The target is the divalent cation tolerance protein from Limimaricola.

Target sequence: MPTLIHTGCDSEKEARKIARALLERRLAAAVHIRKIDTLYRWEGEIHDHLEWRLDIKTVEARWNEVVAAITELHSYEEPAIFSTRIHRITTGALDWLEENCAE

Starting minibinder sequence: FSEELINLAMNGLKKKLEELGFEGFEIEAEEKGGLLFIYVVSSKELDQAEIPNAFFDVVEEIPELKAVRKKLRVRFRIKSQ

Predicted complex (target, then binder):
Amino acid sequence: MPTLIHTGCDSEKEARKIARALLERRLAAAVHIRKIDTLYRWEGEIHDHLEWRLDIKTVEARWNEVVAAITELHSYEEPAIFSTRIHRITTGALDWLEENCAE
Amino acid sequence: FSEELINLAMNGLKKKLEELGFEGFEIEAEEKGGLLFIYVVSSKELDQAEIPNAFFDVVEEIPELKAVRKKLRVRFRIKSQ
């Protein structure tokens, strides 16, 4: 089952460290990194700062391992991690995901 | 957070940013919600993307900061004139 997994990092260096680890461990076939503006409410205030969002191209079977790797490496104790199911995917892209997320 | 730890973070970031050519900024610290926030404060716009990268390096280079890295945050602020 093709899946996107998402999380946000406080720096590009952190995002690249996590992305590289996921690829080296064969937990993702690709990781897109985007610089984004982030606004959120915390401790009675609205925070506004840059983040680096990771969009992780992987498969559902790798969810627990991806979450464990992100939690280990992330600068936050409890990073927000979520997924989106890929509804449709081209056959070649699916073969590529499955091949690169195998043991 | 000890005053020594806070000073390591503040001074380390200041030195790293000065090495990168940043000018016209001050460093402030605030403890909030169990976290240590380090603020880079400036009256003018700076390259905000480089500030977190510099802080990442400072934390990786200083063992006392690395030991508590999950409790450290860096942010940029514009102060009004």

All structures and binding outcomes here are computer predictions, not measurements.

The first mutant carries Q48L and D57Q, both in the binder's second helix. Gln48 grazes target Leu50, while Asp57 forms a salt bridge with target Lys13. The predicted effect is strongly negative against the starting design, and no reliable binding pose emerges. Losing the charge pair is a plausible cause, though the two edits cannot be separated.

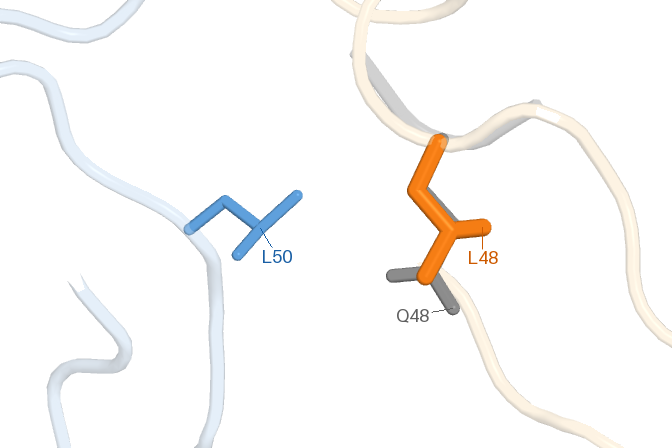
Q48L beside target Leu50, with the old side chain in gray, the new one in orange and the target in blue. Dashes in these pictures mark polar contacts in a single prediction; the text goes by what most predictions agree on, which may be fewer bonds.

P52A and N53D alter the same helix. Binder Pro52 rests against target Ser11 and Trp52, and binder Asn53 hydrogen-bonds to the backbone of target Glu12 and Lys13. The predicted effect is positive, making this the best design so far. Ala52 touches only the serine, while Asp53 keeps both backbone bonds despite the like charge of target Glu12. Binder Arg73 and Arg75 gain hydrogen bonds to target Ser75 and Tyr76, respectively. A carboxylate suits the exposed backbone NH groups at the start of a helix, which may contribute.

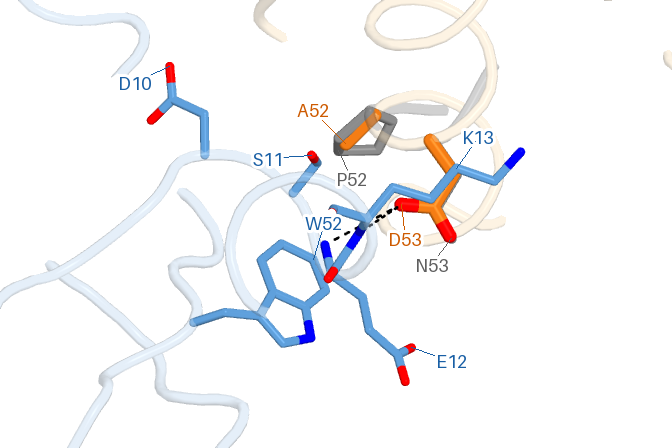
P52A and N53D with target Ser11, Glu12, Lys13 and Trp52.

On that new background come K32S and S80K. Lys32, in the binder's first strand, lies against target Trp42 and Glu43, while binder loop residue Ser80 has no lasting contact. This pair has a negative predicted effect and is dropped. The Ser32 backbone bonds to target Trp42, but the two new arginine bonds disappear, as does a salt bridge from binder Glu60 to target Lys17. Such scattered losses suggest that the binder shifts.

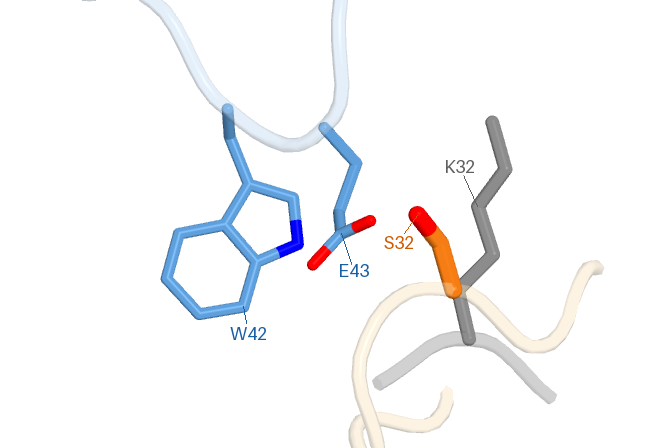
K32S near target Trp42 and Glu43.

F56L and R69H change the binder's second and third helices. Phe56 leans on target Lys13 and Glu14, and Arg69 hydrogen-bonds to the backbone of target Glu72 and His74. The predicted effect is strongly negative. The binder cannot be placed with confidence, perhaps because leucine covers less surface and histidine lacks arginine's reach.

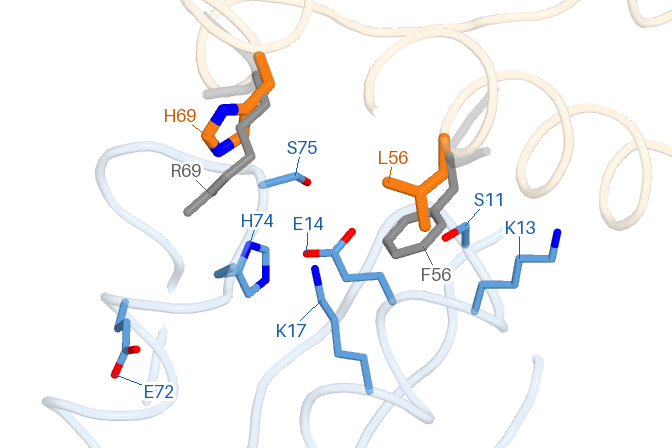
F56L and R69H with target Lys13, Glu14, Glu72 and His74.

The next mutant combines A49E and D57S in the binder's second helix, where Ala49 sits against target Trp52 and Asp57 pairs with target Lys13. A large negative effect is predicted, with no dependable pose. Glutamate may crowd the tryptophan, and serine cannot supply a salt bridge.

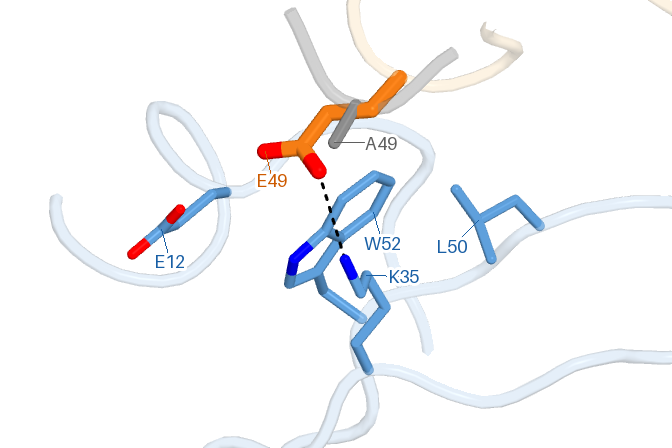
A49E among target Glu12, Lys35, Leu50 and Trp52.

A49L and D53E lengthen two binder side chains, the alanine against target Trp52 and the aspartate bonded to the backbone of target Glu12 and Lys13. Their predicted effect is strongly negative, and the complex is left uncertain. Both sites may have room only for short residues, since even one extra methylene can misplace a carboxylate.

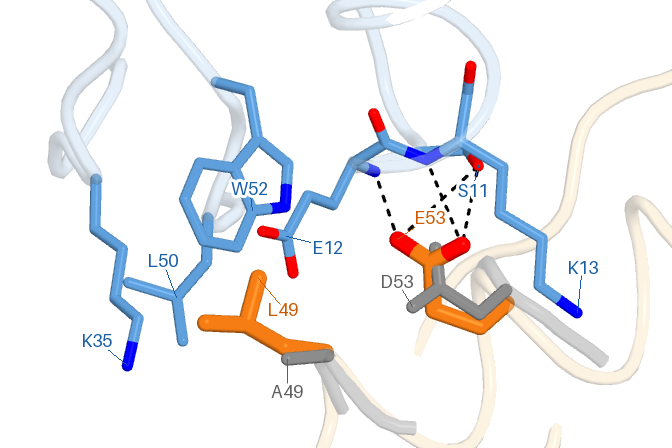
A49L and D53E with target Glu12, Lys13 and Trp52.

A52G and D57S trim binder Ala52, which touches target Ser11, and binder Asp57, the partner of target Lys13. The effect is predicted to be strongly negative, without a credible pose. Besides the missing charge pair, glycine's flexibility could weaken the helix.

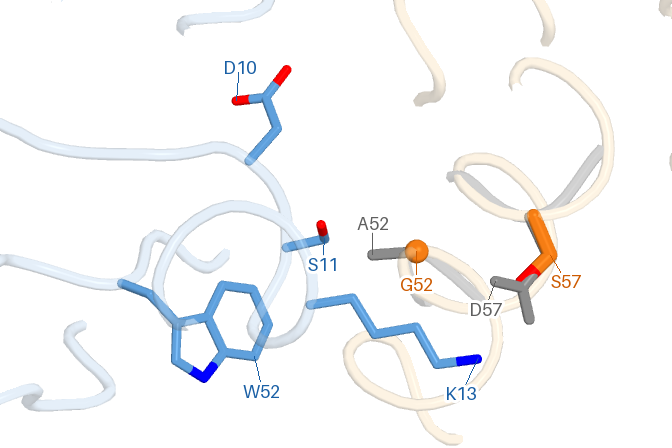
A52G and D57S laid onto the earlier design's pose, near target Ser11, Lys13 and Trp52.

L13Q lies in the binder's first helix and I78L in its third strand, and neither original residue keeps steady contact with the target. Together they have a positive predicted effect and join the best design so far. The new residues also stay off the interface, while binder Arg75 trades a hydrogen bond to target Tyr76 for one to target His49. The contacts do not clearly explain the gain.

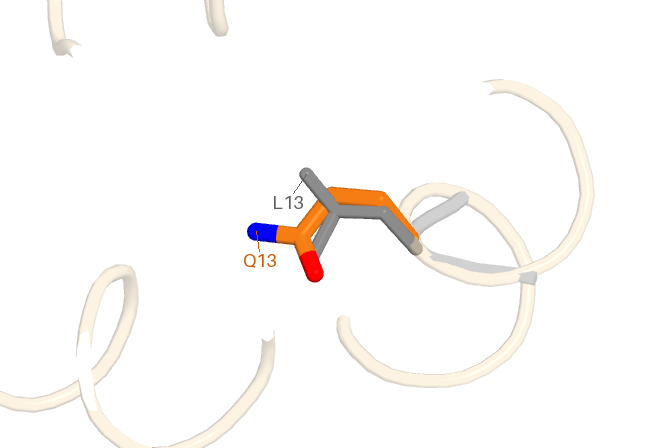
L13Q, with no target residue close enough to draw.

K70R and R73G come next. Lys70, in the binder's third helix, bonds to the backbone of target Thr71, His74 and Tyr76 and lies along target Ser75 to Glu77. Binder Arg73, in the third strand, rests on target Tyr76. The predicted effect is strongly negative, and no convincing pose remains. Arginine's broad tip may fit poorly where lysine's compact amine sits, and glycine leaves no side chain to meet the tyrosine.

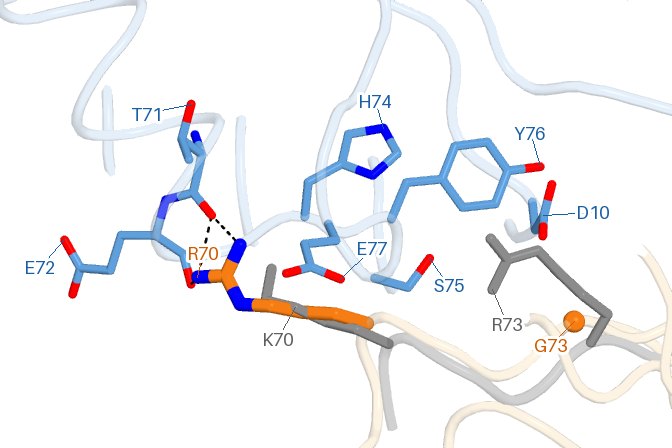
K70R and R73G with target Thr71, His74, Ser75, Tyr76 and Glu77.

K32N is paired with D53Y. Binder Lys32 now bonds to the backbone of target Glu43 and forms a salt bridge with target Glu45, while binder Asp53 holds the backbone of target Glu12 and Lys13. The mutant's predicted effect is strongly negative, with no trustworthy pose. Asparagine lacks the positive charge, and a tyrosine ring probably cannot reproduce aspartate's close backbone bonds.

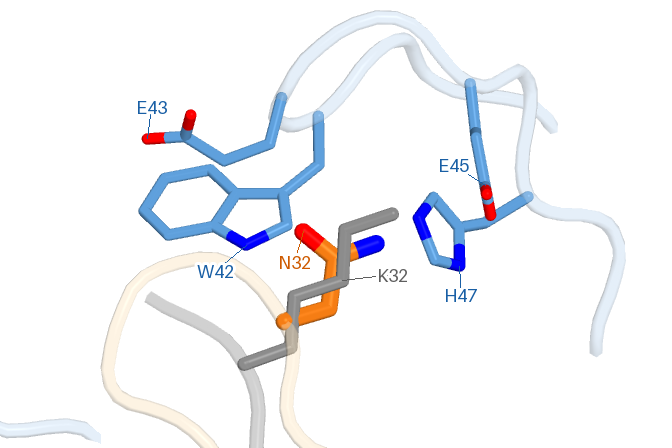
K32N near target Trp42, Glu43, Glu45 and His47.

K32S and R69K replace that same binder lysine and the arginine bonded to the backbone of target Glu72, Leu73 and His74. Here the predicted effect is negative. Ser32 hydrogen-bonds to target Trp42, but Lys69 makes none of the backbone bonds and sits near the like charge of target Lys17. This suggests that arginine's several hydrogen-bond donors matter beyond its charge, although the other mutant containing K32S also falls behind.

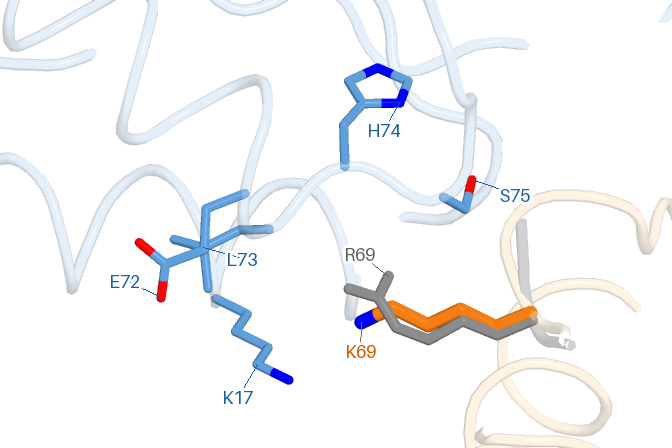
R69K with target Lys17, Glu72, Leu73 and His74.

A49I and K70Y act on the binder alanine beside target Trp52 and the binder lysine that grips the target backbone around His74. The outcome is a large negative predicted effect, with no reliable placement. Branched isoleucine may be too bulky, and tyrosine cannot donate several hydrogen bonds as lysine does.

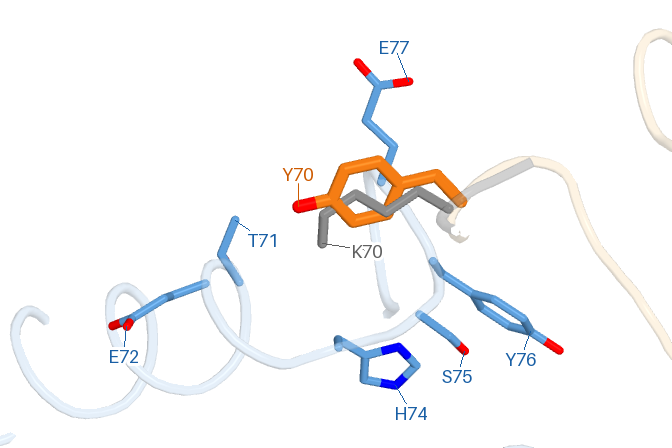
K70Y beside target Thr71, His74, Tyr76 and Glu77.

L35T and D57E change Leu35, which rests on target Trp42 from the binder's second strand, and binder Asp57, paired with target Lys13. The predicted effect is strongly negative. Glu57 keeps the salt bridge, whereas Thr35 hardly reaches the tryptophan. Lost hydrophobic contact is a likely reason, though the longer acid may carry its own cost.

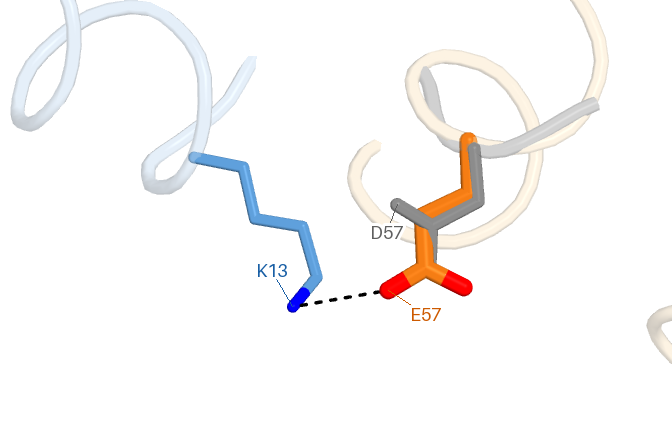
D57E next to target Lys13.

In the mutant with F56M and K70S, the binder residues replaced are the ring against target Lys13 and Glu14 and the lysine running along target Ser75 to Glu77. A strongly negative effect is predicted, and the pose is unresolved. Serine is probably too short to reach the target backbone, and methionine lacks the ring's flat face.

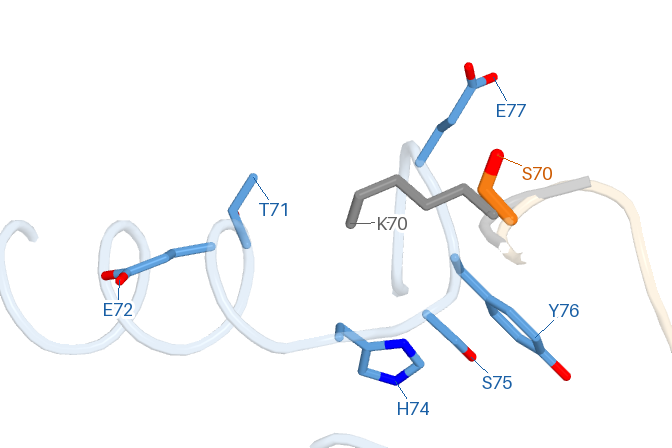
K70S with target Thr71, His74, Ser75, Tyr76 and Glu77.

Q48E and V74T involve binder Gln48, which now lies against target Leu50, and binder Val74, a third-strand residue without steady contact. The predicted effect is positive, so both edits enter the best design so far. Glu48 keeps its contact with the leucine and adds a hydrogen bond to its backbone. Binder Ala52 also reaches target Trp52, while binder Arg75 loses a bond to target Tyr40. The added backbone bond may explain the gain, but V74T could contribute.

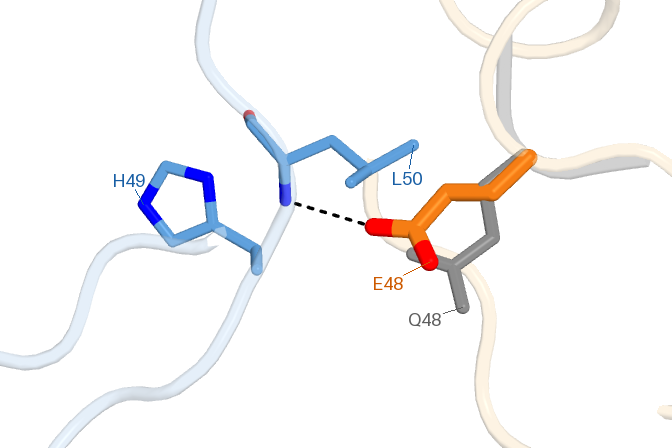
Q48E beside target His49 and Leu50.

A49L and R73V alter two binder contacts with aromatic rings, those of Ala49 with target Trp52 and Arg73 with target Tyr76. Their predicted effect is strongly negative, leaving no dependable pose. Leucine may crowd the tryptophan, while valine may fall short of the tyrosine.

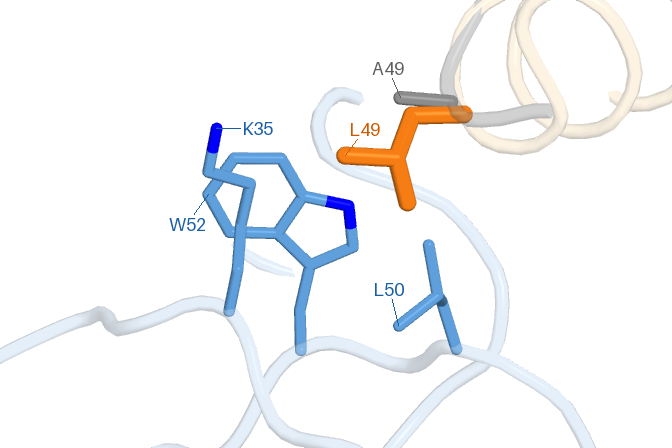
A49L near target Lys35, Leu50 and Trp52.

L35M and A49M put methionine where binder Leu35 meets target Trp42 and binder Ala49 meets target Trp52. The effect is predicted to be strongly negative. Both tryptophan contacts persist and Met49 also reaches target Lys35, but binder Glu48 leaves target Leu50 and binder Ala52 leaves target Trp52. The larger residue at 49 may prop the helix away from the target.

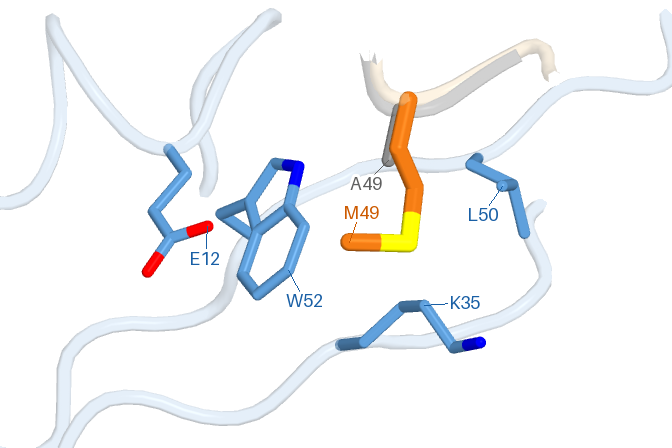
A49M among target Glu12, Lys35, Leu50 and Trp52.

The best design overall carries L13Q, Q48E, P52A, N53D, V74T and I78L. Their combined predicted effect is strongly positive relative to the start, and the interface is modelled with confidence.

Final sequence: FSEELINLAMNGQKKKLEELGFEGFEIEAEEKGGLLFIYVVSSKELDEAEIADAFFDVVEEIPELKAVRKKLRTRFRLKSQ

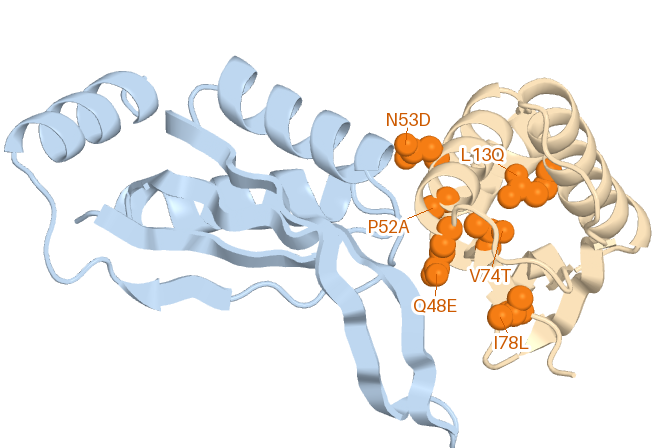
The final complex, with the target in pale blue, the binder in pale orange and side chains that differ from the start as orange spheres.

Against this target, the predictions favor a binder whose second helix combines small residues with well-placed acids. Ala49 and Ala52 fit against target Trp52, Glu48 bonds to the backbone of target Leu50, and Asp53 bonds to that of target Glu12 and Lys13. Further along the helix, Phe56 covers target Lys13 and Glu14, while Asp57 and Glu60 pair with target Lys13 and Lys17.

Elsewhere they favor long basic side chains and a hydrophobic patch. Binder Arg69 and Lys70 donate hydrogen bonds to the target backbone between Thr71 and Tyr76, Arg73 rests on target Tyr76, and Arg75 engages target Asp10 and His49. Binder Leu35 and Phe37 cover target Trp42, with binder Lys32 pairing with target Glu45 nearby.

The predictions argue against enlarging binder positions 49 or 53, removing the charge at 32 or 57, shrinking 35, 56 or 73, and replacing Arg69 or Lys70, even with another basic residue. Because every mutant carries two edits, each of these preferences is inferred from pairs.